Designing a minibinder against glutaredoxin-2

The target is mitochondrial glutaredoxin-2 from Dipnotetrapodomorpha.

Target sequence: MPVGSRMGSLQSTSVGLSNDAAVSQIQNIISDNCVVIFSKTTCPYCKMAKKLFEGLNVNYTAVELDTNTNGSLFQDILEQMTGGRTVPRVFINGTCVGGATDTQRLHDEGKLLPLVHQCQIKANS

Starting binder sequence: EEPISREEARRLVEEAVRTGQPMKALLKIFEAVGLGPEDEGSYGPEMYELMMRVVYLVEEAVKNGLSEEILEEILRSAREMKEVLSR

Predicted structure:
Amino acid sequence: MPVGSRMGSLQSTSVGLSNDAAVSQIQNIISDNCVVIFSKTTCPYCKMAKKLFEGLNVNYTAVELDTNTNGSLFQDILEQMTGGRTVPRVFINGTCVGGATDTQRLHDEGKLLPLVHQCQIKANS
Amino acid sequence: EEPISREEARRLVEEAVRTGQPMKALLKIFEAVGLGPEDEGSYGPEMYELMMRVVYLVEEAVKNGLSEEILEEILRSAREMKEVLSR
């Protein structure tokens, strides 16, 4: 069911409390993890974004919206936060950098790894 | 009609092999077929399977080098995707 013809967050759940809890959960996820990819397991563009970070030897946290009971609600909130509902939604150091094309553009411009390094200062074991 | 020429596909994938990064080639191949740059969840399972086939083919090339067989499989998959879009 397309959501573009309605105010999405008002119609995505029947409970406002669930909305507030989901916002807090998303904010915690993106603040606690340097690279976060909001993803769907069926999405080739999401796989491509994951492969980009894997190829750069960058750790990431993937949140799979299609296997999450609250996935649709998360997409509504991500649309409000970032201006986009599509997957992937990529966050680095708490800031949305966009989708697959935006992430690739940052890499092409030599800007992706510097952003990651701002929050990935811990040594990997 | 071919959605992407053999020469262009080879150039994109060879660049991916040289850089170790498949994503730019994949984005351009999908764009050439007529797919959008982001997934709104509107493609059916047949299209997703074809897209993933191309992802794995380009990834295999990045790992092991581009062969003519892999290039031909990419081109065939692109034709199949174009056919699915035209239905």

All structures and binding outcomes described here are computed predictions rather than measurements.

Round 1 makes the substitution M23F in the binder's second helix, and the calculation disfavors it. Met23 lies against the target's Met48, Ala49, Leu52, Ala100 and Gln104. Phenylalanine gives up Ala49 and Leu52, and the binder's Lys24 and Leu27 lose their hold on Gln104. A flexible methionine probably fits this largely nonpolar patch in a way that a rigid ring cannot.

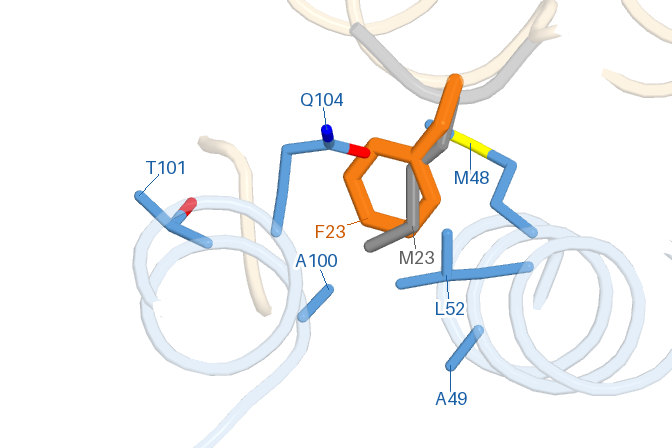
M23F near target Met48, Ala49, Leu52, Ala100 and Gln104, with the old side chain gray, the new one orange and target residues blue. Throughout, dashed lines are the polar contacts of just the one model drawn; the description keeps to bonds found in a majority of the models.

Round 2 pairs E38M with E40R in the loop after the second helix, giving a poorer predicted binder. Glu38 has a hydrogen bond to target Thr86 and a salt bridge to target Arg89, which methionine trades for packing against target Tyr45. Arg40 only grazes Thr86, where Glu40 rested, and binder Asp39 loses target Cys43 and Val87. Either substitution could be responsible, and the starting design stays.

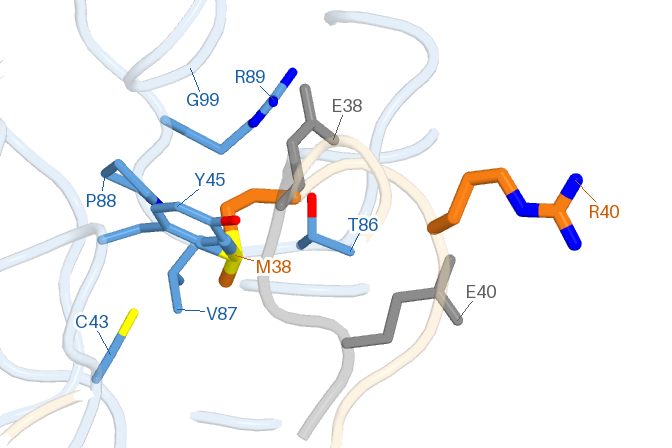
E38M and E40R, with target residues including Tyr45, Thr86, Val87 and Arg89.

Round 3 tries Q21F, in the loop before the second helix, for a predicted gain. Gln21 hardly reaches the target's Leu52, Gly55 and Leu56, whereas phenylalanine settles against them and against target His107. Covering this mostly hydrophobic surface with a ring is the likely benefit. Elsewhere, binder Pro37 gains target Tyr45, while binder Glu38 and Asp39 loosen from target Thr86, Cys43 and Val87. Q21F is carried forward.

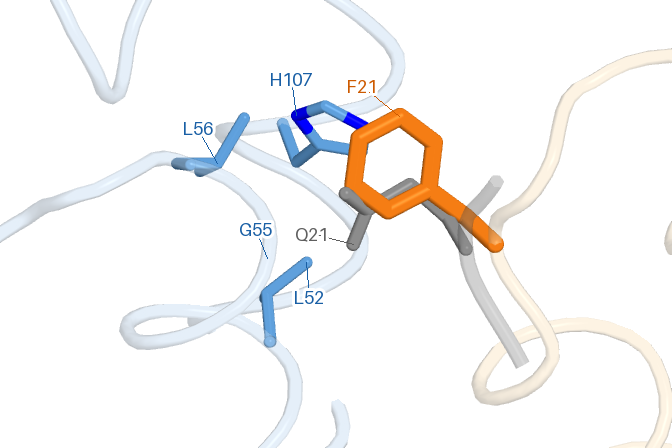
Q21F beside target Leu52, Gly55, Leu56 and His107.

In round 4, K24R and V55A bring a large predicted loss. Arginine keeps Lys24's salt bridge to target Asp108, but not its packing there or its backbone hydrogen bond to target Gln104. In the third helix, Val55 touches target Met48, while the shorter alanine has no lasting contact. Both helices thus give something up, and the cost cannot be divided between them.

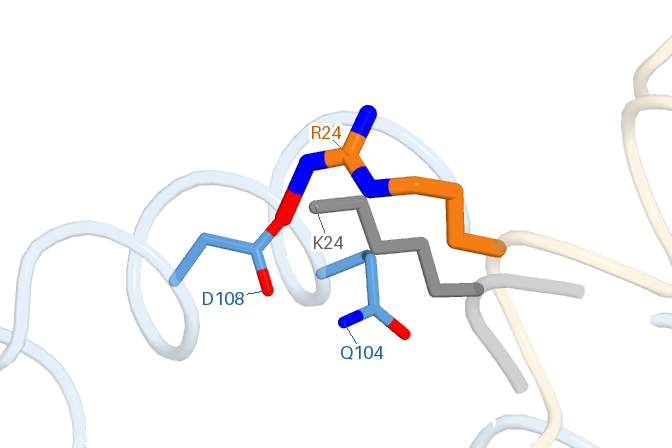
K24R with target Gln104 and Asp108.

Round 5 combines K24Y and F30Y, both in the second helix, and is strongly disfavored by the calculation. Tyr24 has no charge to pair with target Asp108 and only brushes that residue and target Gln104. Tyr30 sits against target Tyr45 and Met48 just as phenylalanine does. The contacts point toward position 24, although a cost from the added hydroxyl at 30 cannot be excluded.

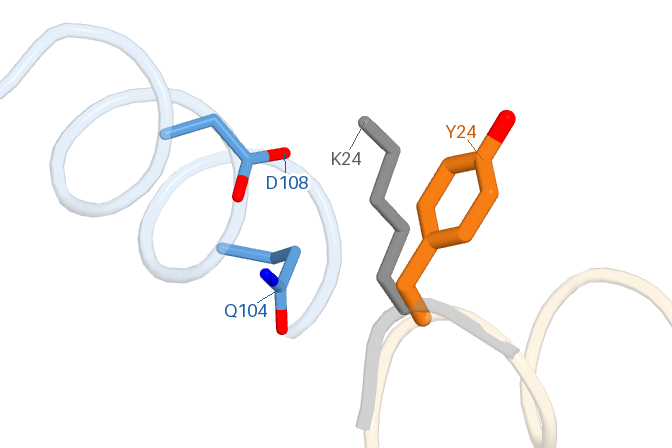
K24Y beside target Gln104 and Asp108.

Round 6 introduces E38D and E49R, producing a much better predicted binder. Neither new side chain explains this directly: Asp38 only skims target Thr86 and Val87, and position 49, in the third helix, has no stable target contact before or after. However, binder Glu40 gains a backbone hydrogen bond to target Lys40, and binder Tyr43 comes to rest on target Pro44 and Tyr45. The pair may help the loop seat differently, and both substitutions join the best design so far.

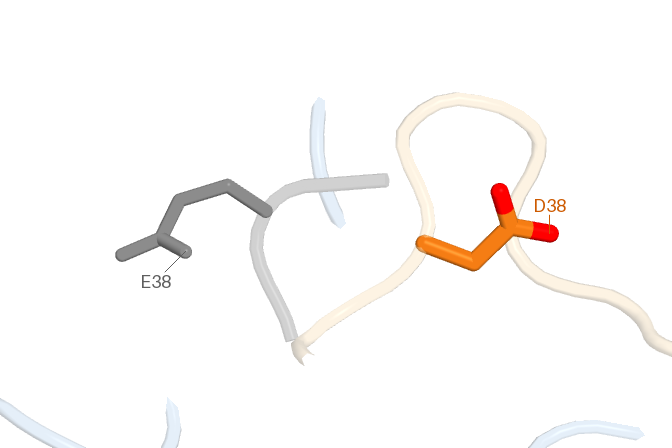
E38D, with the old binder laid onto the new pose and no target residue close enough to draw.

With K24V and D39E, round 7 shows a large predicted loss. Valine still touches target Gln104 but lacks lysine's backbone hydrogen bond there and its salt bridge to target Asp108. Binder Leu27 also slips off target Ala100. Loop position 39 makes only glancing contact with either acid. New links from binder Glu40 to target Arg85 and from binder Ser42 to target Thr42 evidently do not compensate.

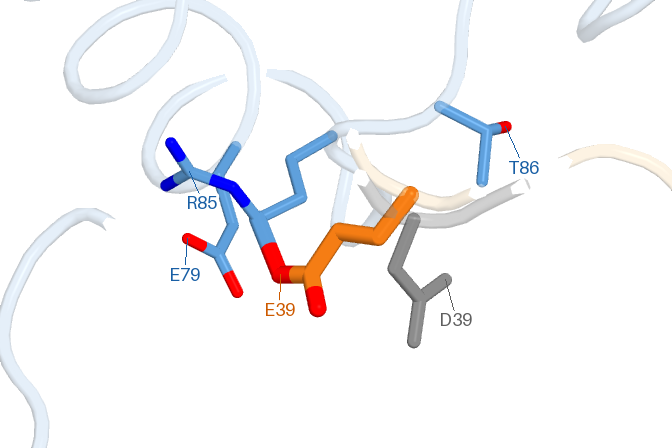
D39E near target Glu79, Arg85 and Thr86.

Round 8 tests S42P alone, and the result is a poorer predicted binder. Serine and proline both sit at the edge of contact with target Thr42, but nearby binder Glu40 loses its backbone hydrogen bond to target Lys40. Proline restricts backbone geometry and has no amide hydrogen, so it may act by altering the shape of the loop.

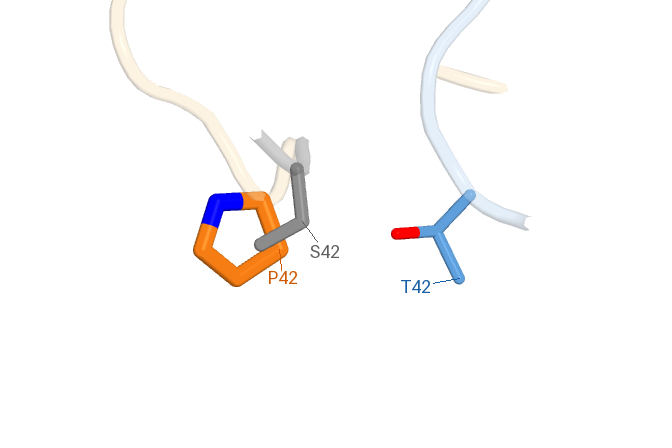
S42P next to target Thr42.

Round 9 makes G36W and V55I, a pair favored by the calculation. Isoleucine retains valine's contact with target Met48 and extends to target Pro44, plausibly filling nonpolar space with its extra carbon. In the loop, Trp36 keeps the backbone hydrogen bond that glycine makes to target Tyr45 and adds no packing on the target. Ile55 offers the more visible explanation, but neither substitution is tested alone. Both are carried forward.

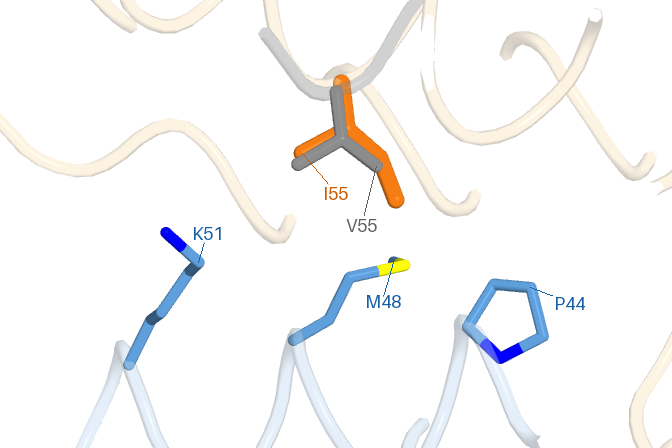
V55I with target Pro44, Met48 and Lys51.

Round 10, with L27E and D39N, gives a far poorer predicted binder. In the best design so far, Leu27 of the second helix nestles among target Tyr45, Met48, Ala100 and Gln104. Binder Asp39 now has a salt bridge to target Arg85 and backbone hydrogen bonds to target Lys40 and Gln75. The variant cannot be placed reliably on the target, so its contacts are unknown. Burying a charge where leucine sat is a plausible cause, though the change at 39 may contribute.

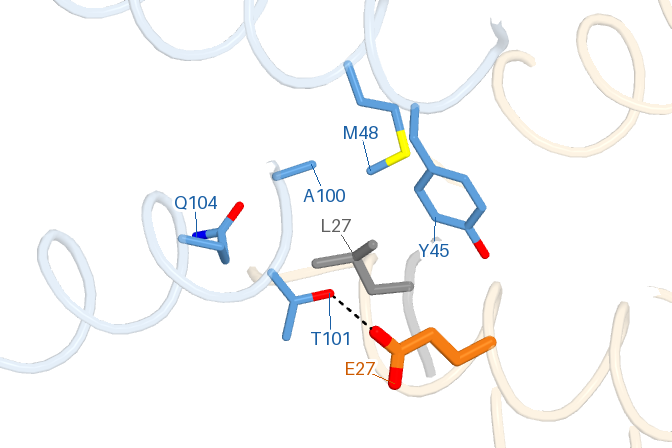
L27E among target Tyr45, Met48, Ala100, Thr101 and Gln104.

Round 11 makes the loop substitution G41A, and predicted binding is essentially unchanged. Gly41 has backbone hydrogen bonds to target Thr42 and Cys43, which alanine loses, and binder Trp36 and Tyr43 lose interactions with target Tyr45. Meanwhile binder Pro37 reaches target Ala100, and binder Glu40 forms a salt bridge with target Arg85. The loop seems to exchange one set of contacts for a comparable one. Gly41 is retained.

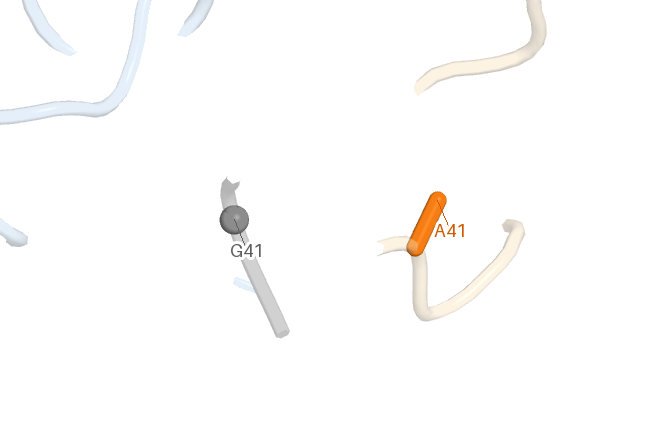
G41A, with the old binder overlaid on the new pose and no target residue near enough to show.

In round 12, I55K is strongly disfavored by the calculation. Lysine keeps contact with target Met48 but leaves target Pro44 for target Lys47, and binder Glu59 loses its packing and salt bridge with target Lys51. A positive charge is probably unwelcome so near these target lysines, at a spot where isoleucine supplies compact nonpolar bulk.

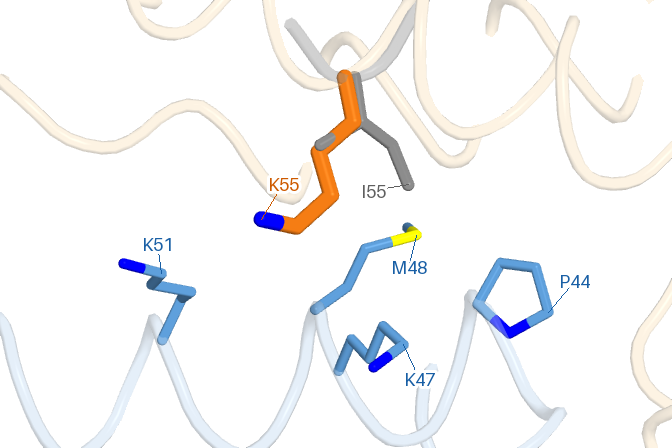
I55K near target Pro44, Lys47, Met48 and Lys51.

Round 13 joins P37K to S42P, and the predicted loss is large. Pro37 lies against target Tyr45, whereas lysine meets target Thr101 instead, and Pro42 makes no consistent contact. Binder Gly41 loses its backbone hydrogen bonds, and binder Tyr43 comes off Tyr45. Since S42P alone costs less, removing Pro37 probably adds to the damage, although round 8 starts from an earlier design.

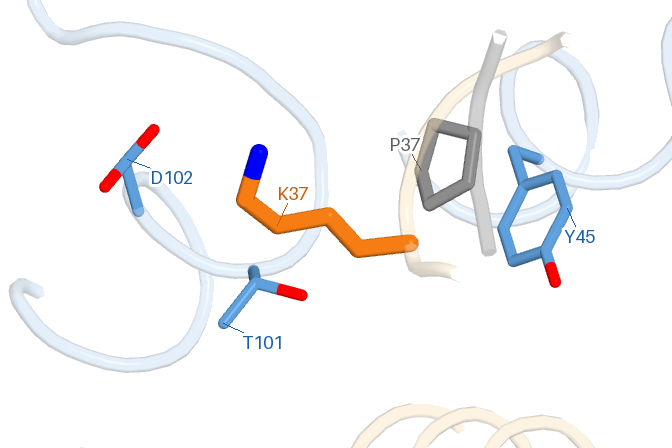
P37K near target Tyr45, Thr101 and Asp102, with the old binder laid onto the new pose.

Round 14 applies K24L and Y48S and yields a poorer predicted binder. Leucine stays against target Gln104 but forfeits the backbone hydrogen bond to it and the salt bridge to target Asp108. In the third helix, Tyr48 spans target Thr42, Pro44 and Lys47, while the small serine scarcely reaches Thr42. Lost charge pairing and lost packing could each matter.

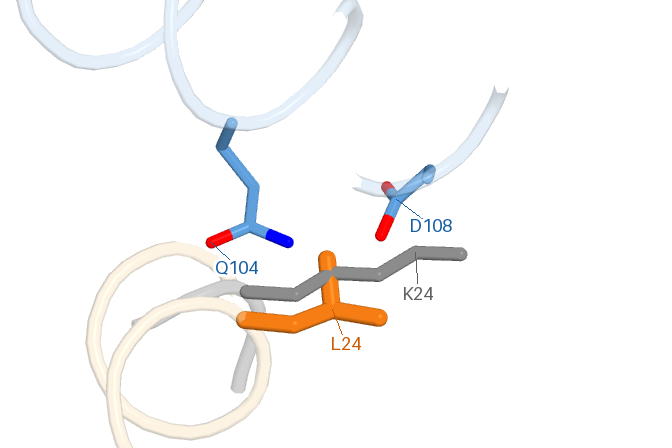
K24L with target Gln104 and Asp108.

Round 15 puts L35F and D38E into the loop, and the calculation strongly disfavors them. Leu35 has a backbone hydrogen bond to target Tyr45, which phenylalanine merely brushes. Asp38 by now bonds backbone to backbone with target Val87, whereas glutamate only grazes target Thr86. Binder Trp36 and Gly41 also lose bonds, to target Tyr45 and Cys43 respectively. Together with round 6, this suggests that the shorter acid suits position 38, though neither round isolates it.

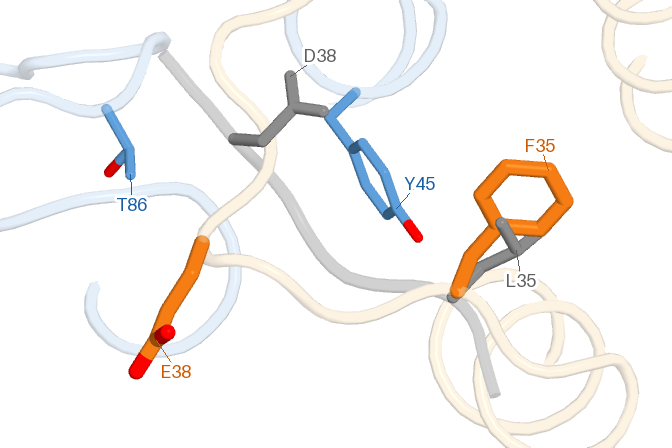
D38E and L35F near target Tyr45 and Thr86.

Round 16 combines K24L with Y48W, for a predicted loss. This time Leu24 keeps both the packing and the backbone hydrogen bond with target Gln104, but still cannot pair with target Asp108. Trp48 holds target Pro44 while giving up tyrosine's contacts with target Thr42 and Lys47, so a larger ring need not cover more of the target. As in round 14, either position may carry the cost.

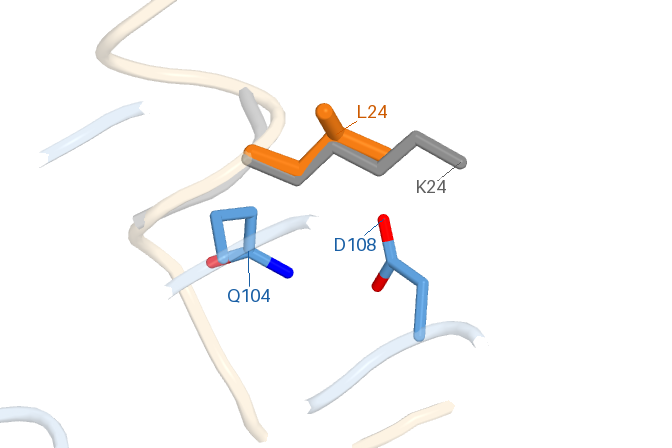
K24L alongside target Gln104 and Asp108.

In round 17, G41A and Y43K leave predicted binding about level. Gly41's bonds to target Thr42 and Cys43 disappear, as does Tyr43's packing against target Pro44 and Tyr45, and neither replacement finds a lasting partner. Binder Pro37 again picks up target Ala100. Because G41A alone is also neutral, the ring at 43 appears dispensable, at least alongside Ala41. Neither substitution is kept.

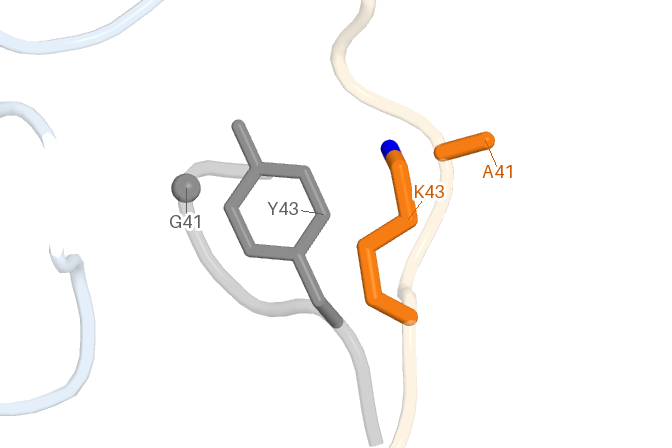
G41A and Y43K, with the old binder overlaid on the new pose and no target residue within drawing range.

Round 18 tries D39R and Y43R, with neither a predicted gain nor a loss. Arg39 abandons aspartate's contacts with target Lys40, Gln75 and Arg85 and just skims target Thr86. Arg43 replaces tyrosine's packing with a faint touch on target Tyr45, and binder Trp36 and Gly41 lose their backbone hydrogen bonds. As in round 11, binder Glu40 pairs with target Arg85 and binder Pro37 reaches target Ala100, which may compensate. This tolerance at 39 makes L27E the likelier cause of the loss in round 10. The best design so far stands.

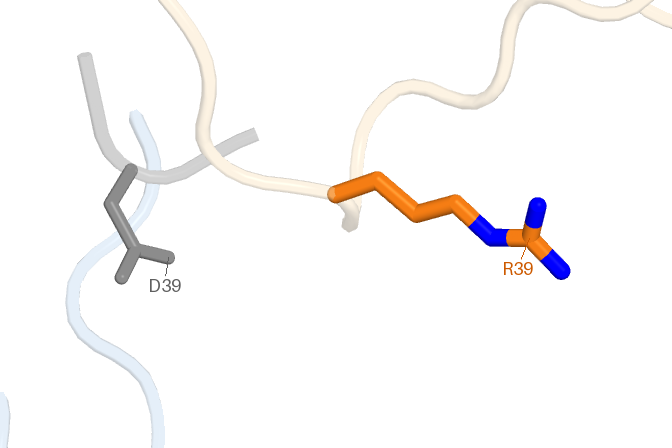
D39R, with the old binder laid onto the new pose and no target residue near enough to be drawn.

The best design overall comes from round 9. It carries Q21F, G36W, E38D, E49R and V55I, and is a far better predicted binder than the start, with a confidently modelled interface.

Final binder sequence: EEPISREEARRLVEEAVRTGFPMKALLKIFEAVGLWPDDEGSYGPEMYRLMMRVIYLVEEAVKNGLSEEILEEILRSAREMKEVLSR

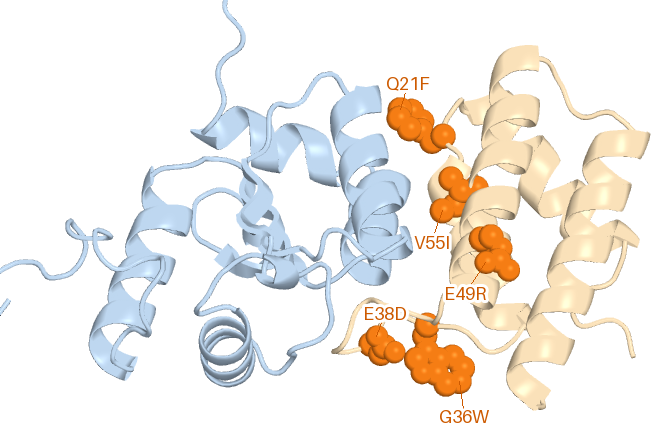
The whole final complex, with the target pale blue, the binder pale orange and the side chains that differ from the start as orange spheres.

Against this target, the predictions favor a hydrophobic face over the target's Pro44, Tyr45, Met48, Leu52 and Ala100, supplied by the binder's Met23, Leu26, Leu27, Phe30, Tyr48, Met51, Met52 and Ile55. Binder Phe21 extends this face to target Leu56 and His107 and is the one gain traced to a single substitution. Flexible methionine is preferred to phenylalanine at 23, and a branched nonpolar side chain to lysine at 55. A charge at 27 is probably best avoided too.

At the edges, the predictions favor complementary charges: binder Lys24 with target Asp108, and binder Glu59 with target Lys51. Every variant replacing Lys24 or Tyr48 is disfavored, though each carries a second substitution.

In the binder's loop, the predictions favor Leu35, Pro37 and Asp38 along target Tyr45 and Val87, again on evidence from paired substitutions, and they disfavor proline at 42. Binder positions 39, 41 and 43 accept some replacements at no predicted cost, apparently because neighboring residues find other contacts.